# Reading a binder interface on a spirochete AMP transferase

A tyrosine in a surface loop is the most distinctive residue of this site, which also takes in neighbouring loops and a helix bearing both aliphatic and charged side chains. The target is an adenosine monophosphate-protein transferase from Spirochaetota, possibly a single domain of the protein, and the binder is a helical minibinder of 91 residues.

Target sequence: MEIKSQTINFDGSINIILGQSHFIKTVDDLSQIIVTTVPNAQYAVAFCEASGEALIRHNSNDDNLKQKAITIMQDIKAGHSFVILLGNFYPINILSKVKACDEVVNIYCATANPVTVLTVSNENGAGIIGVIDGTSPKGVENENDIINRRALLKKIGYTF

Starting binder: MTEQQRIHAAGIARRMMRALRAGDKPMFYMALAQLVSASRGADPDFYRAAKRFFERALNDPEEARPDVLRRNLEDLAREKLPEDYDDIRSQ

Predicted starting complex, target first:
């Protein structure tokens, strides 16, 4: 088996959540979480069914995001994987509810960065073995970097 | 800078402009931090300009005024994202 990599590229106004779930209800449950949590959300959900019909299931309210989500899942083709594309909101808005969803097994990443998805395949299917989310660290923060981090968190409302 | 890097950074800049028009300070600063990160791998001059913008906006009250933030974003986009400037500005 060989490792394959696939880079998911999109404009930086779009965020992604890539995960694993075990049941076809995924697209409906994740859509419900989004629409009840985020007013006027622009989104798409796509899910690779792993047995039975083995179809890519999807739900969205934006045709461009829909096609992008389907293409991403076609390229990854890992059974029981799902993607959420977030057109006008952030993962932090829904991530805790996504993690609490009964059929969600795993979150591989939640990010606005370019993502490279690593897969392996056998004769039956593919599996996600990991993701490369953005860049490796460029160093260790110093005192000035800490001050800047705290100033940023204050500006965005996540500081005490 | 590759075309994919440009498209990615332009999307971030559009989100920043929308945040300014909506008065959404948290979204603006989150996106500005993303822009610094995106520019780091794309172009050294873009990175230096974005980082300067970020540090001034965080630490200088005059640089944090919305009209100054908008002007600085437009200047950065004009210089570093010229193909996307009209679209960014029109957000």
């Amino acid at each position: 088996m060989e490792i394959k990599s696939q880079t998911i590229n999109f404009d930086g106004s779009i965020n992604i959540i890539l995960g694993q779930s075990h049941f076809i209800k995924t697209v409906d449950d994740l859509s419900q979480i989004i629409v009840t949590t985020v007013p006027n959300a622009q989104y798409a959900v796509a899910f690779c069914e792993a047995s039975g019909e083995a179809l890519i299931r999807h739900n969205s309210n934006d045709d461009n995001l829909k096609q992008k989500a389907i293409t991403i899942m076609q390229d990854i083709k890992a059974g029981h994987s799902f993607v959420i594309l977030l057109g006008n909101f952030y993962p932090i808005n829904i991530l805790s509810k996504v993690k609490a969803c009964d059929e969600v097994v795993n979150i591989y990443c939640a990010t606005a960065n370019p993502v490279t998805v690593l897969t392996v395949s056998n004769e039956n299917g593919a599996g996600i073995i990991g993701v490369i989310d953005g860049t490796s660290p460029k160093g260790v923060e110093n005192e000035n970097d800490i001050i800047n981090r705290r100033a940023l968190l204050k500006k965005i409302g996540y500081t005490f | 800078m590759t075309e994919q890097q440009r498209i990615h950074a332009a999307g971030i800049a559009r989100r920043m402009m929308r945040a300014l028009r909506a008065g959404d300070k948290p979204m603006f600063y989150m996106a500005l931090a993303q822009l610094v990160s995106a520019s780091r791998g794309a172009d050294p001059d873009f990175y230096r300009a974005a980082k300067r913008f970020f540090e001034r906006a965080l630490n200088d009250p005059e640089e944090a005024r919305p009209d100054v933030l908008r002007r600085n974003l437009e200047d950065l986009a004009r210089e570093k994202l010229p193909e996307d400037y009209d679209d960014i500005r029109s957000q």

All structures and binding changes here come from a computational model that assesses predicted interfaces, and none is measured. Each step makes substitutions in the binder and compares the result with the parent sequence, the best design up to that point.

## 1. I12P/R14F

In binder helix 1, I12 rests against target G12, and R14 forms a salt bridge with target D11. Relative to the parent sequence, I12P/R14F is likely detrimental to binding. No reliable complex emerges. Proline may distort the helix and phenylalanine cannot pair with aspartate, but the two effects cannot be separated.

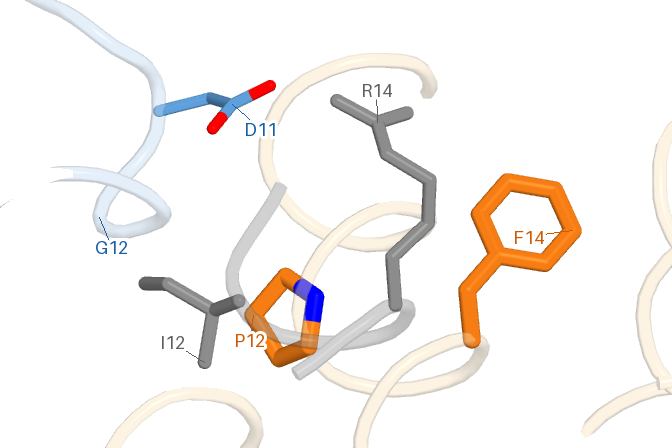
I12P/R14F near target D11 and G12, with old side chains in gray, new ones in orange and target residues in blue. These views use one predicted model apiece and draw its polar contacts as dashes; a bond that most other predictions lack is treated as absent in the text.

## 2. I7G/Q34R

I7 in helix 1 lies against target D11, while Q34 in helix 2 only grazes target Y90 and A112. The variant is dropped, since it is predicted to bind worse. R34 meets target A112 and hydrogen-bonds to the target G12 backbone, but G7 makes no lasting contact, and binder Q4 and H8 lose contacts too. Glycine may loosen helix 1, though either substitution could be responsible.

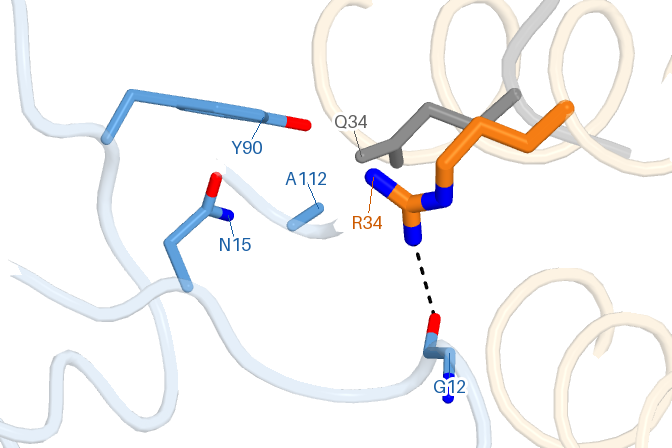
Q34R with target G12, N15, Y90 and A112.

## 3. R15M

R15 in helix 1 touches target S13 and Y90 and hydrogen-bonds to the S13 backbone. R15M is a predicted gain for binding and becomes the parent sequence. Methionine gives up the hydrogen bond but still touches both residues. A long, uncharged side chain probably fits beside the aromatic ring without the cost of partly burying a charge.

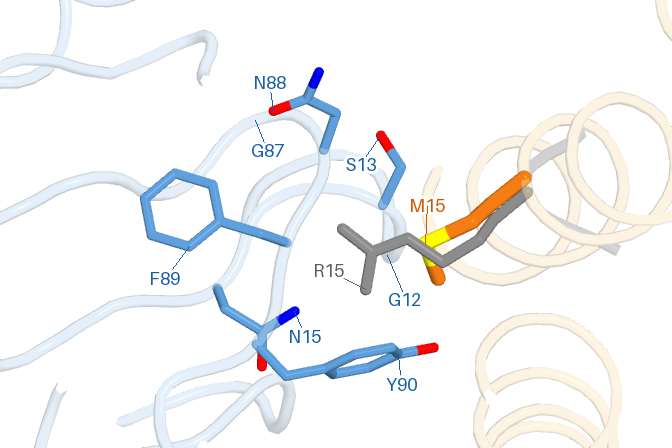
R15M with target S13, N88, F89 and Y90.

## 4. M15D

M15, as we have seen, contacts target S13 and Y90. M15D is likely to weaken binding relative to the parent sequence. Aspartate keeps the S13 contact and hydrogen-bonds to Y90, while binder A31 loses its backbone hydrogen bond to that tyrosine. A short, charged group seems a poor replacement for nonpolar packing here.

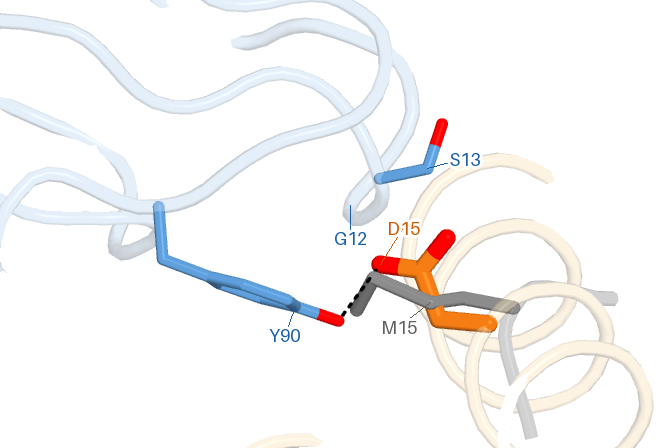
M15D with target G12, S13 and Y90.

## 5. Y29N

Y29 in helix 2 lies against K155 of the target helix. The Y29N variant is discarded, with far worse predicted binding. The model cannot place it with confidence. An aromatic ring offers a broad face to the methylene groups of lysine, and asparagine is probably too small and polar to do the same.

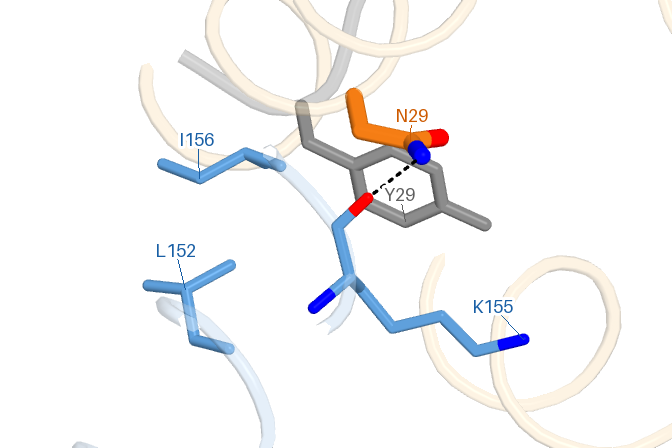
Y29N with target L152, K155 and I156.

## 6. Y29F

Y29F removes only the hydroxyl from the ring that meets target K155. This is a predicted loss for binding. F29 still touches K155, but binder K25 no longer does. The hydroxyl seems to matter, although the contacts do not show why.

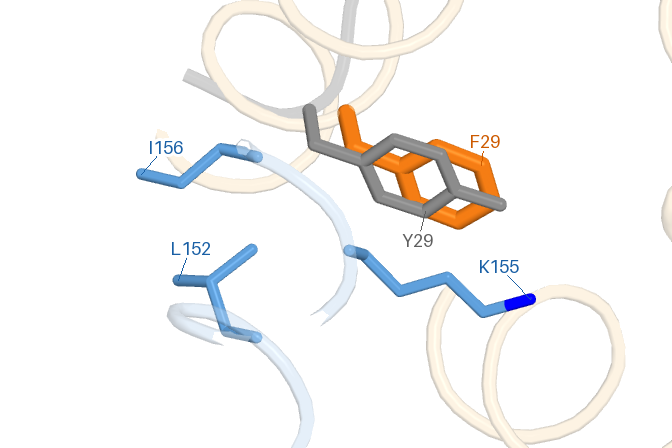
Y29F with target L152, K155 and I156.

## 7. A31R

A31 in helix 2 hydrogen-bonds through its backbone to target Y90. A31R is likely unfavorable for binding compared with the parent sequence. Arginine hydrogen-bonds to target Y90 and to the backbone of target G12 and S13, yet binder M15 loses its packing against Y90. The larger side chain may crowd a spot that methionine already fills well.

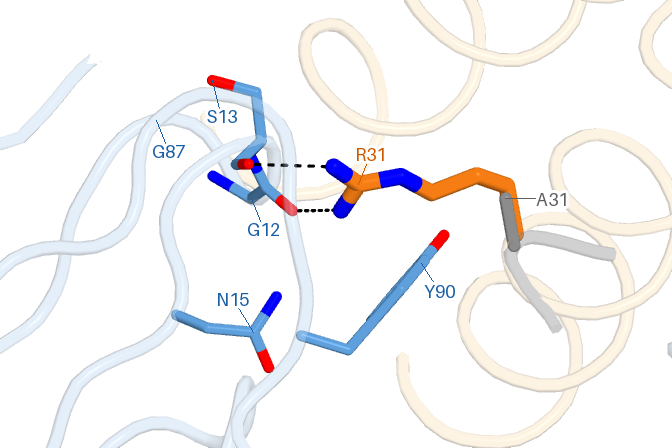
A31R with target G12, S13 and Y90.

## 8. I12Q

Binder I12 sits against target G12, whose lack of a side chain leaves its backbone accessible. The I12Q variant is set aside as a weaker predicted binder. Glutamine hydrogen-bonds to that backbone. Binder G11 gains a main-chain hydrogen bond with target D11, but binder H8 loses its own with target G12. The rearrangement may seat the helix less well.

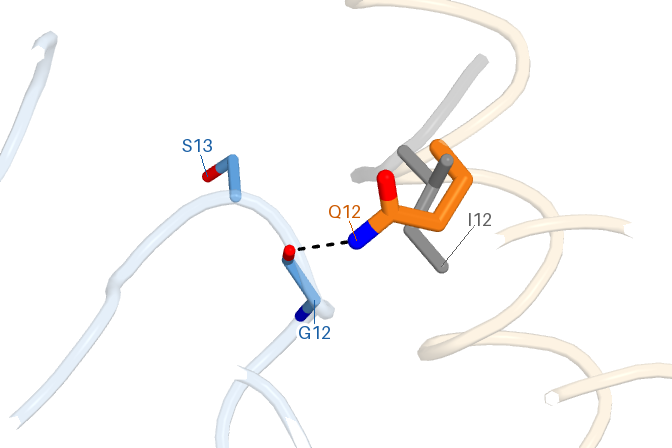
I12Q with target G12 and S13.

## 9. K25Q

K25 in helix 2 touches target K155, bringing like charges together. K25Q is a gain for predicted binding and is carried forward. Glutamine hydrogen-bonds to the K155 backbone, and binder Q34 gains a hydrogen bond to the target G12 backbone. Exchanging repulsion for a neutral polar contact is the likely benefit.

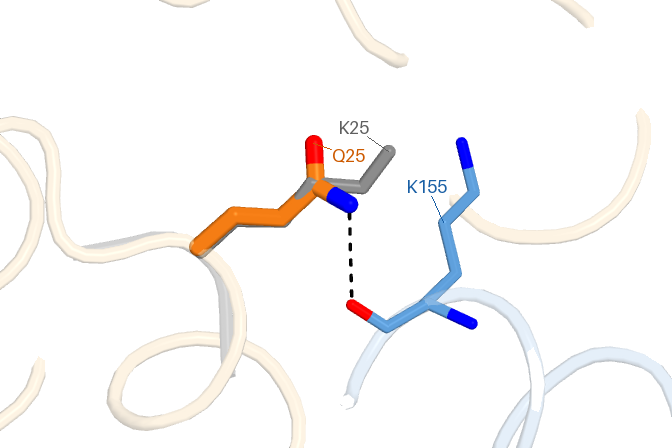
K25Q with target K155.

## 10. E55P

E55 in helix 3 makes only glancing contact with target N148. Relative to the parent sequence, E55P is likely to be severely detrimental to binding. No dependable pose is found. Proline lacks the amide hydrogen that a helix needs, so it probably disturbs the segment holding binder F54 and L58 against the target.

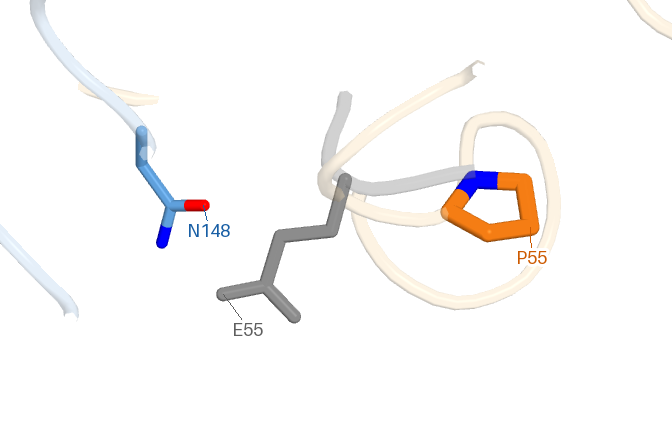
E55P with target N148.

## 11. Y29V/Q34K

In helix 2, Y29 contacts target K155, while Q34 now touches target A112 and hydrogen-bonds to target Y90 and the G12 backbone. The variant is dropped, as it is predicted to bind far worse. Its placement on the target is uncertain. Losing the ring fits the earlier results at position 29, but K34 may also contribute.

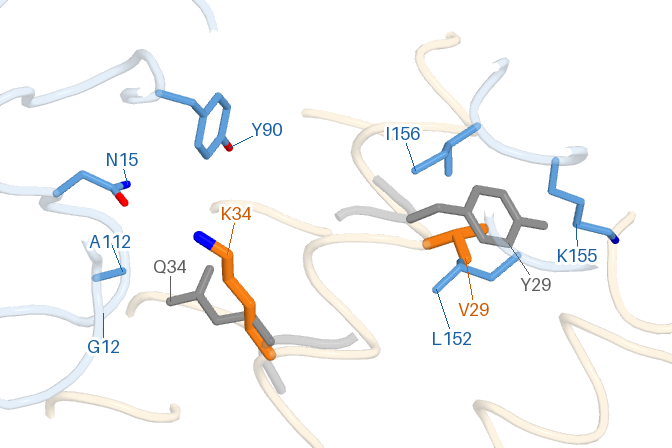
Y29V/Q34K with target G12, Y90, A112 and K155.

## 12. H8K

H8 in helix 1 touches target G12 and P114, hydrogen-bonds to the target F10 backbone and pairs main chain to main chain with G12. H8K is a computed loss for binding. Lysine instead contacts target N9, D11 and A112. Meanwhile, binder R14 loses its salt bridge and M15 its packing on target Y90. The compact ring may position helix 1 better than a flexible chain does.

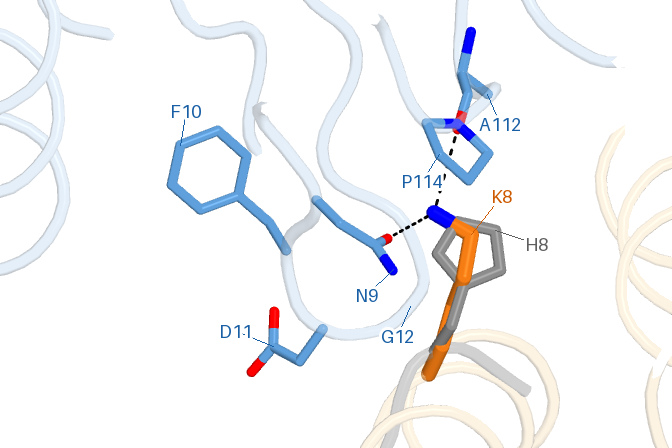
H8K with target N9, F10, D11, G12, A112 and P114.

## 13. N59F

In the parent sequence, N59 of helix 3 just brushes target N148. N59F is likely beneficial for binding, and the variant becomes the new parent. Phenylalanine lies across target I147, N148 and A151. It probably helps by covering a largely nonpolar patch of helix that asparagine leaves open.

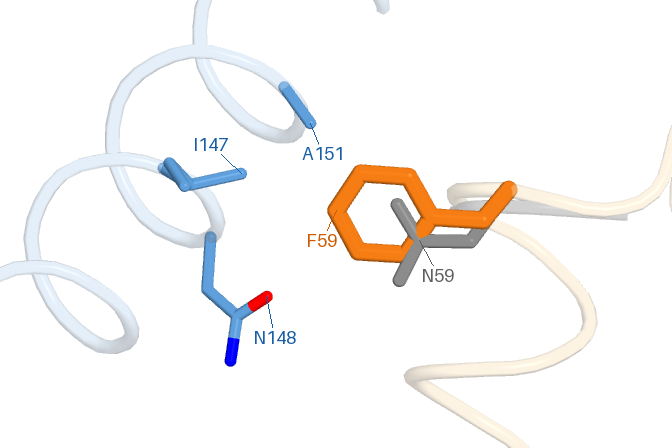
N59F with target I147, N148 and A151.

## 14. I12T/G41D

Binder I12 touches target G12, whereas G41 in helix 2 has no persistent partner. The variant is kept, since it is predicted to bind better. T12 preserves the G12 contact, and D41 forms a salt bridge with target K138. Binder H8 trades its hydrogen bond to the target F10 backbone for one to that of A112. The new charge pair is a plausible explanation, but neither substitution is tested alone.

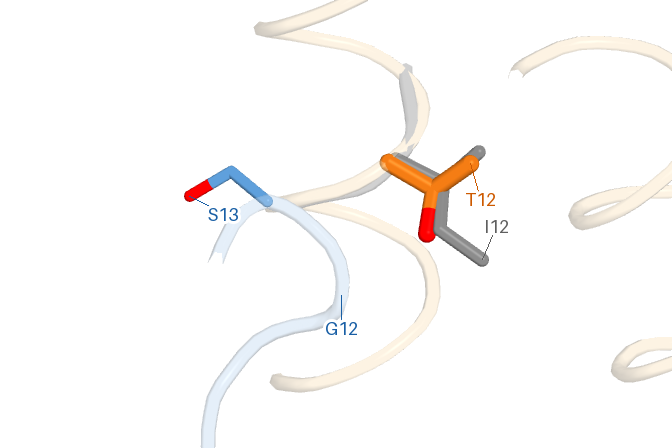
I12T with target G12 and S13.

## 15. M15V/A64W

Binder M15 now contacts target S13, N88, F89 and Y90, while A64, in a binder loop, skims target K155. M15V/A64W is a predicted loss for binding. Valine retains only S13, and tryptophan finds no stable partner. Valine's short reach may be the problem, though W64 cannot be excluded.

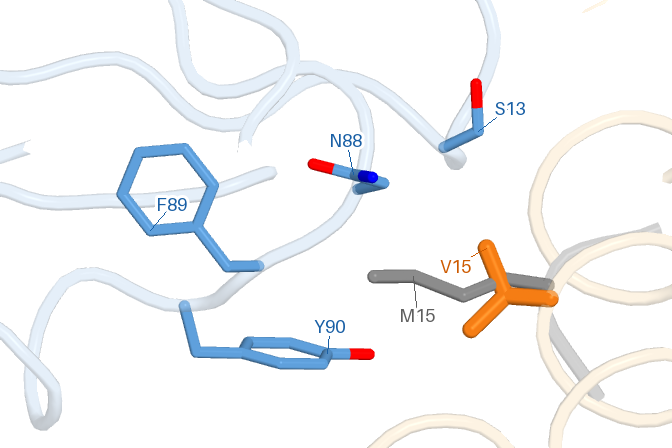
M15V with target S13, N88, F89 and Y90.

## 16. M15R

M15R restores the starting residue at the position touching target S13, N88, F89 and Y90. It is likely detrimental to binding relative to the parent sequence. Arginine regains its hydrogen bond to the S13 backbone and touches target I14, but leaves N88, F89 and Y90. Binder Q4 and A31 also lose hydrogen bonds. As in step 3, uncharged packing appears preferable.

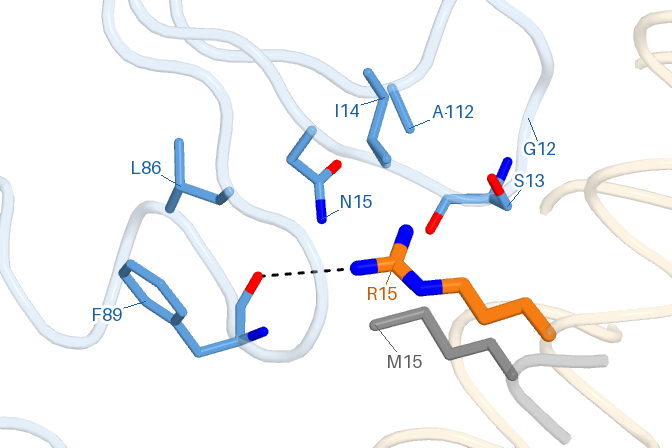
M15R with target S13, I14 and F89.

## 17. Y29Q/Q34V

Binder Y29 rests on target K155, and Q34 now only lightly touches target G12, Y90 and A112. The variant is rejected, with much weaker predicted binding. The model settles on no trustworthy pose. Removal of the aromatic ring is again a likely cause, although the share of V34 is unknown.

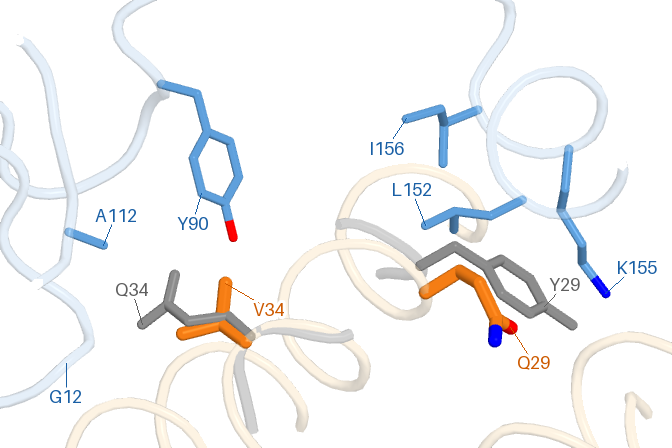
Y29Q/Q34V with target G12, Y90, A112 and K155.

## 18. Y29L/F54L

Binder Y29 and F54, from helices 2 and 3, meet target K155 and L152 respectively. Y29L/F54L is a large predicted loss for binding. L29 touches target K155 and I156, but L54 has no sustained contact. Binder Q25 loses its hydrogen bond, and A33 its contact with target L152. Nonpolar character alone seems insufficient, though we cannot tell which ring matters more.

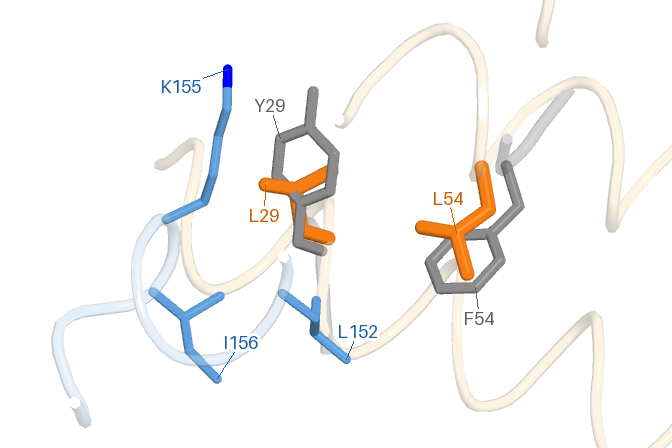
Y29L/F54L with target L152, K155 and I156.

## What this target wants from a binder

The best design is that of step 14, carrying I12T/R15M/K25Q/G41D/N59F. It is predicted to bind far better than the starting sequence, and its interface is modelled with confidence.

Final binder: MTEQQRIHAAGTARMMMRALRAGDQPMFYMALAQLVSASRDADPDFYRAAKRFFERALFDPEEARPDVLRRNLEDLAREKLPEDYDDIRSQ

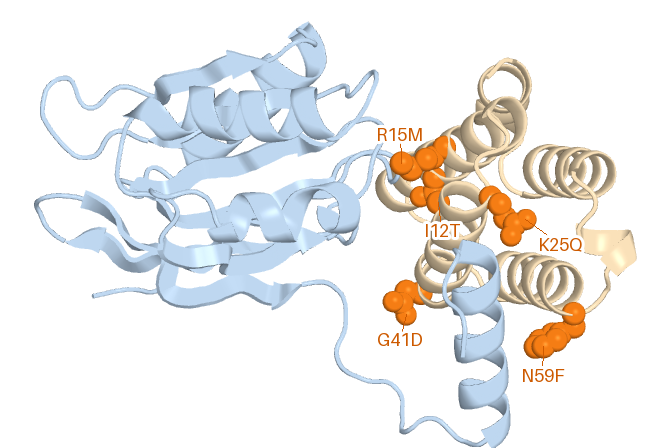
The final complex, with the target in pale blue, the binder in pale orange and side chains that differ from the start as orange spheres.

Along the target helix, the predictions favor aromatic packing. Tyrosine at binder position 29, against target K155, outperforms every variant that replaces it, even phenylalanine. Binder F59 covers target I147, N148 and A151, while binder F54 and L58 meet target L152, and binder P26 and M30 meet target I156. Beside target K155, position 25 does better with neutral glutamine than with lysine.

At the target loops, the predictions favor a long, uncharged methionine at position 15 against target Y90, a small alanine at 31 and histidine at 8 beside target G12. Complementary charges complete the modelled interface, with binder R14 facing target D11 and binder D41 facing target K138, although neither pair is tested in isolation.

They disfavor proline within the contacting helices, charge at position 15, arginine at 31 and loss of the ring at 29. They also caution against new hydrogen bonds that come at the expense of existing packing.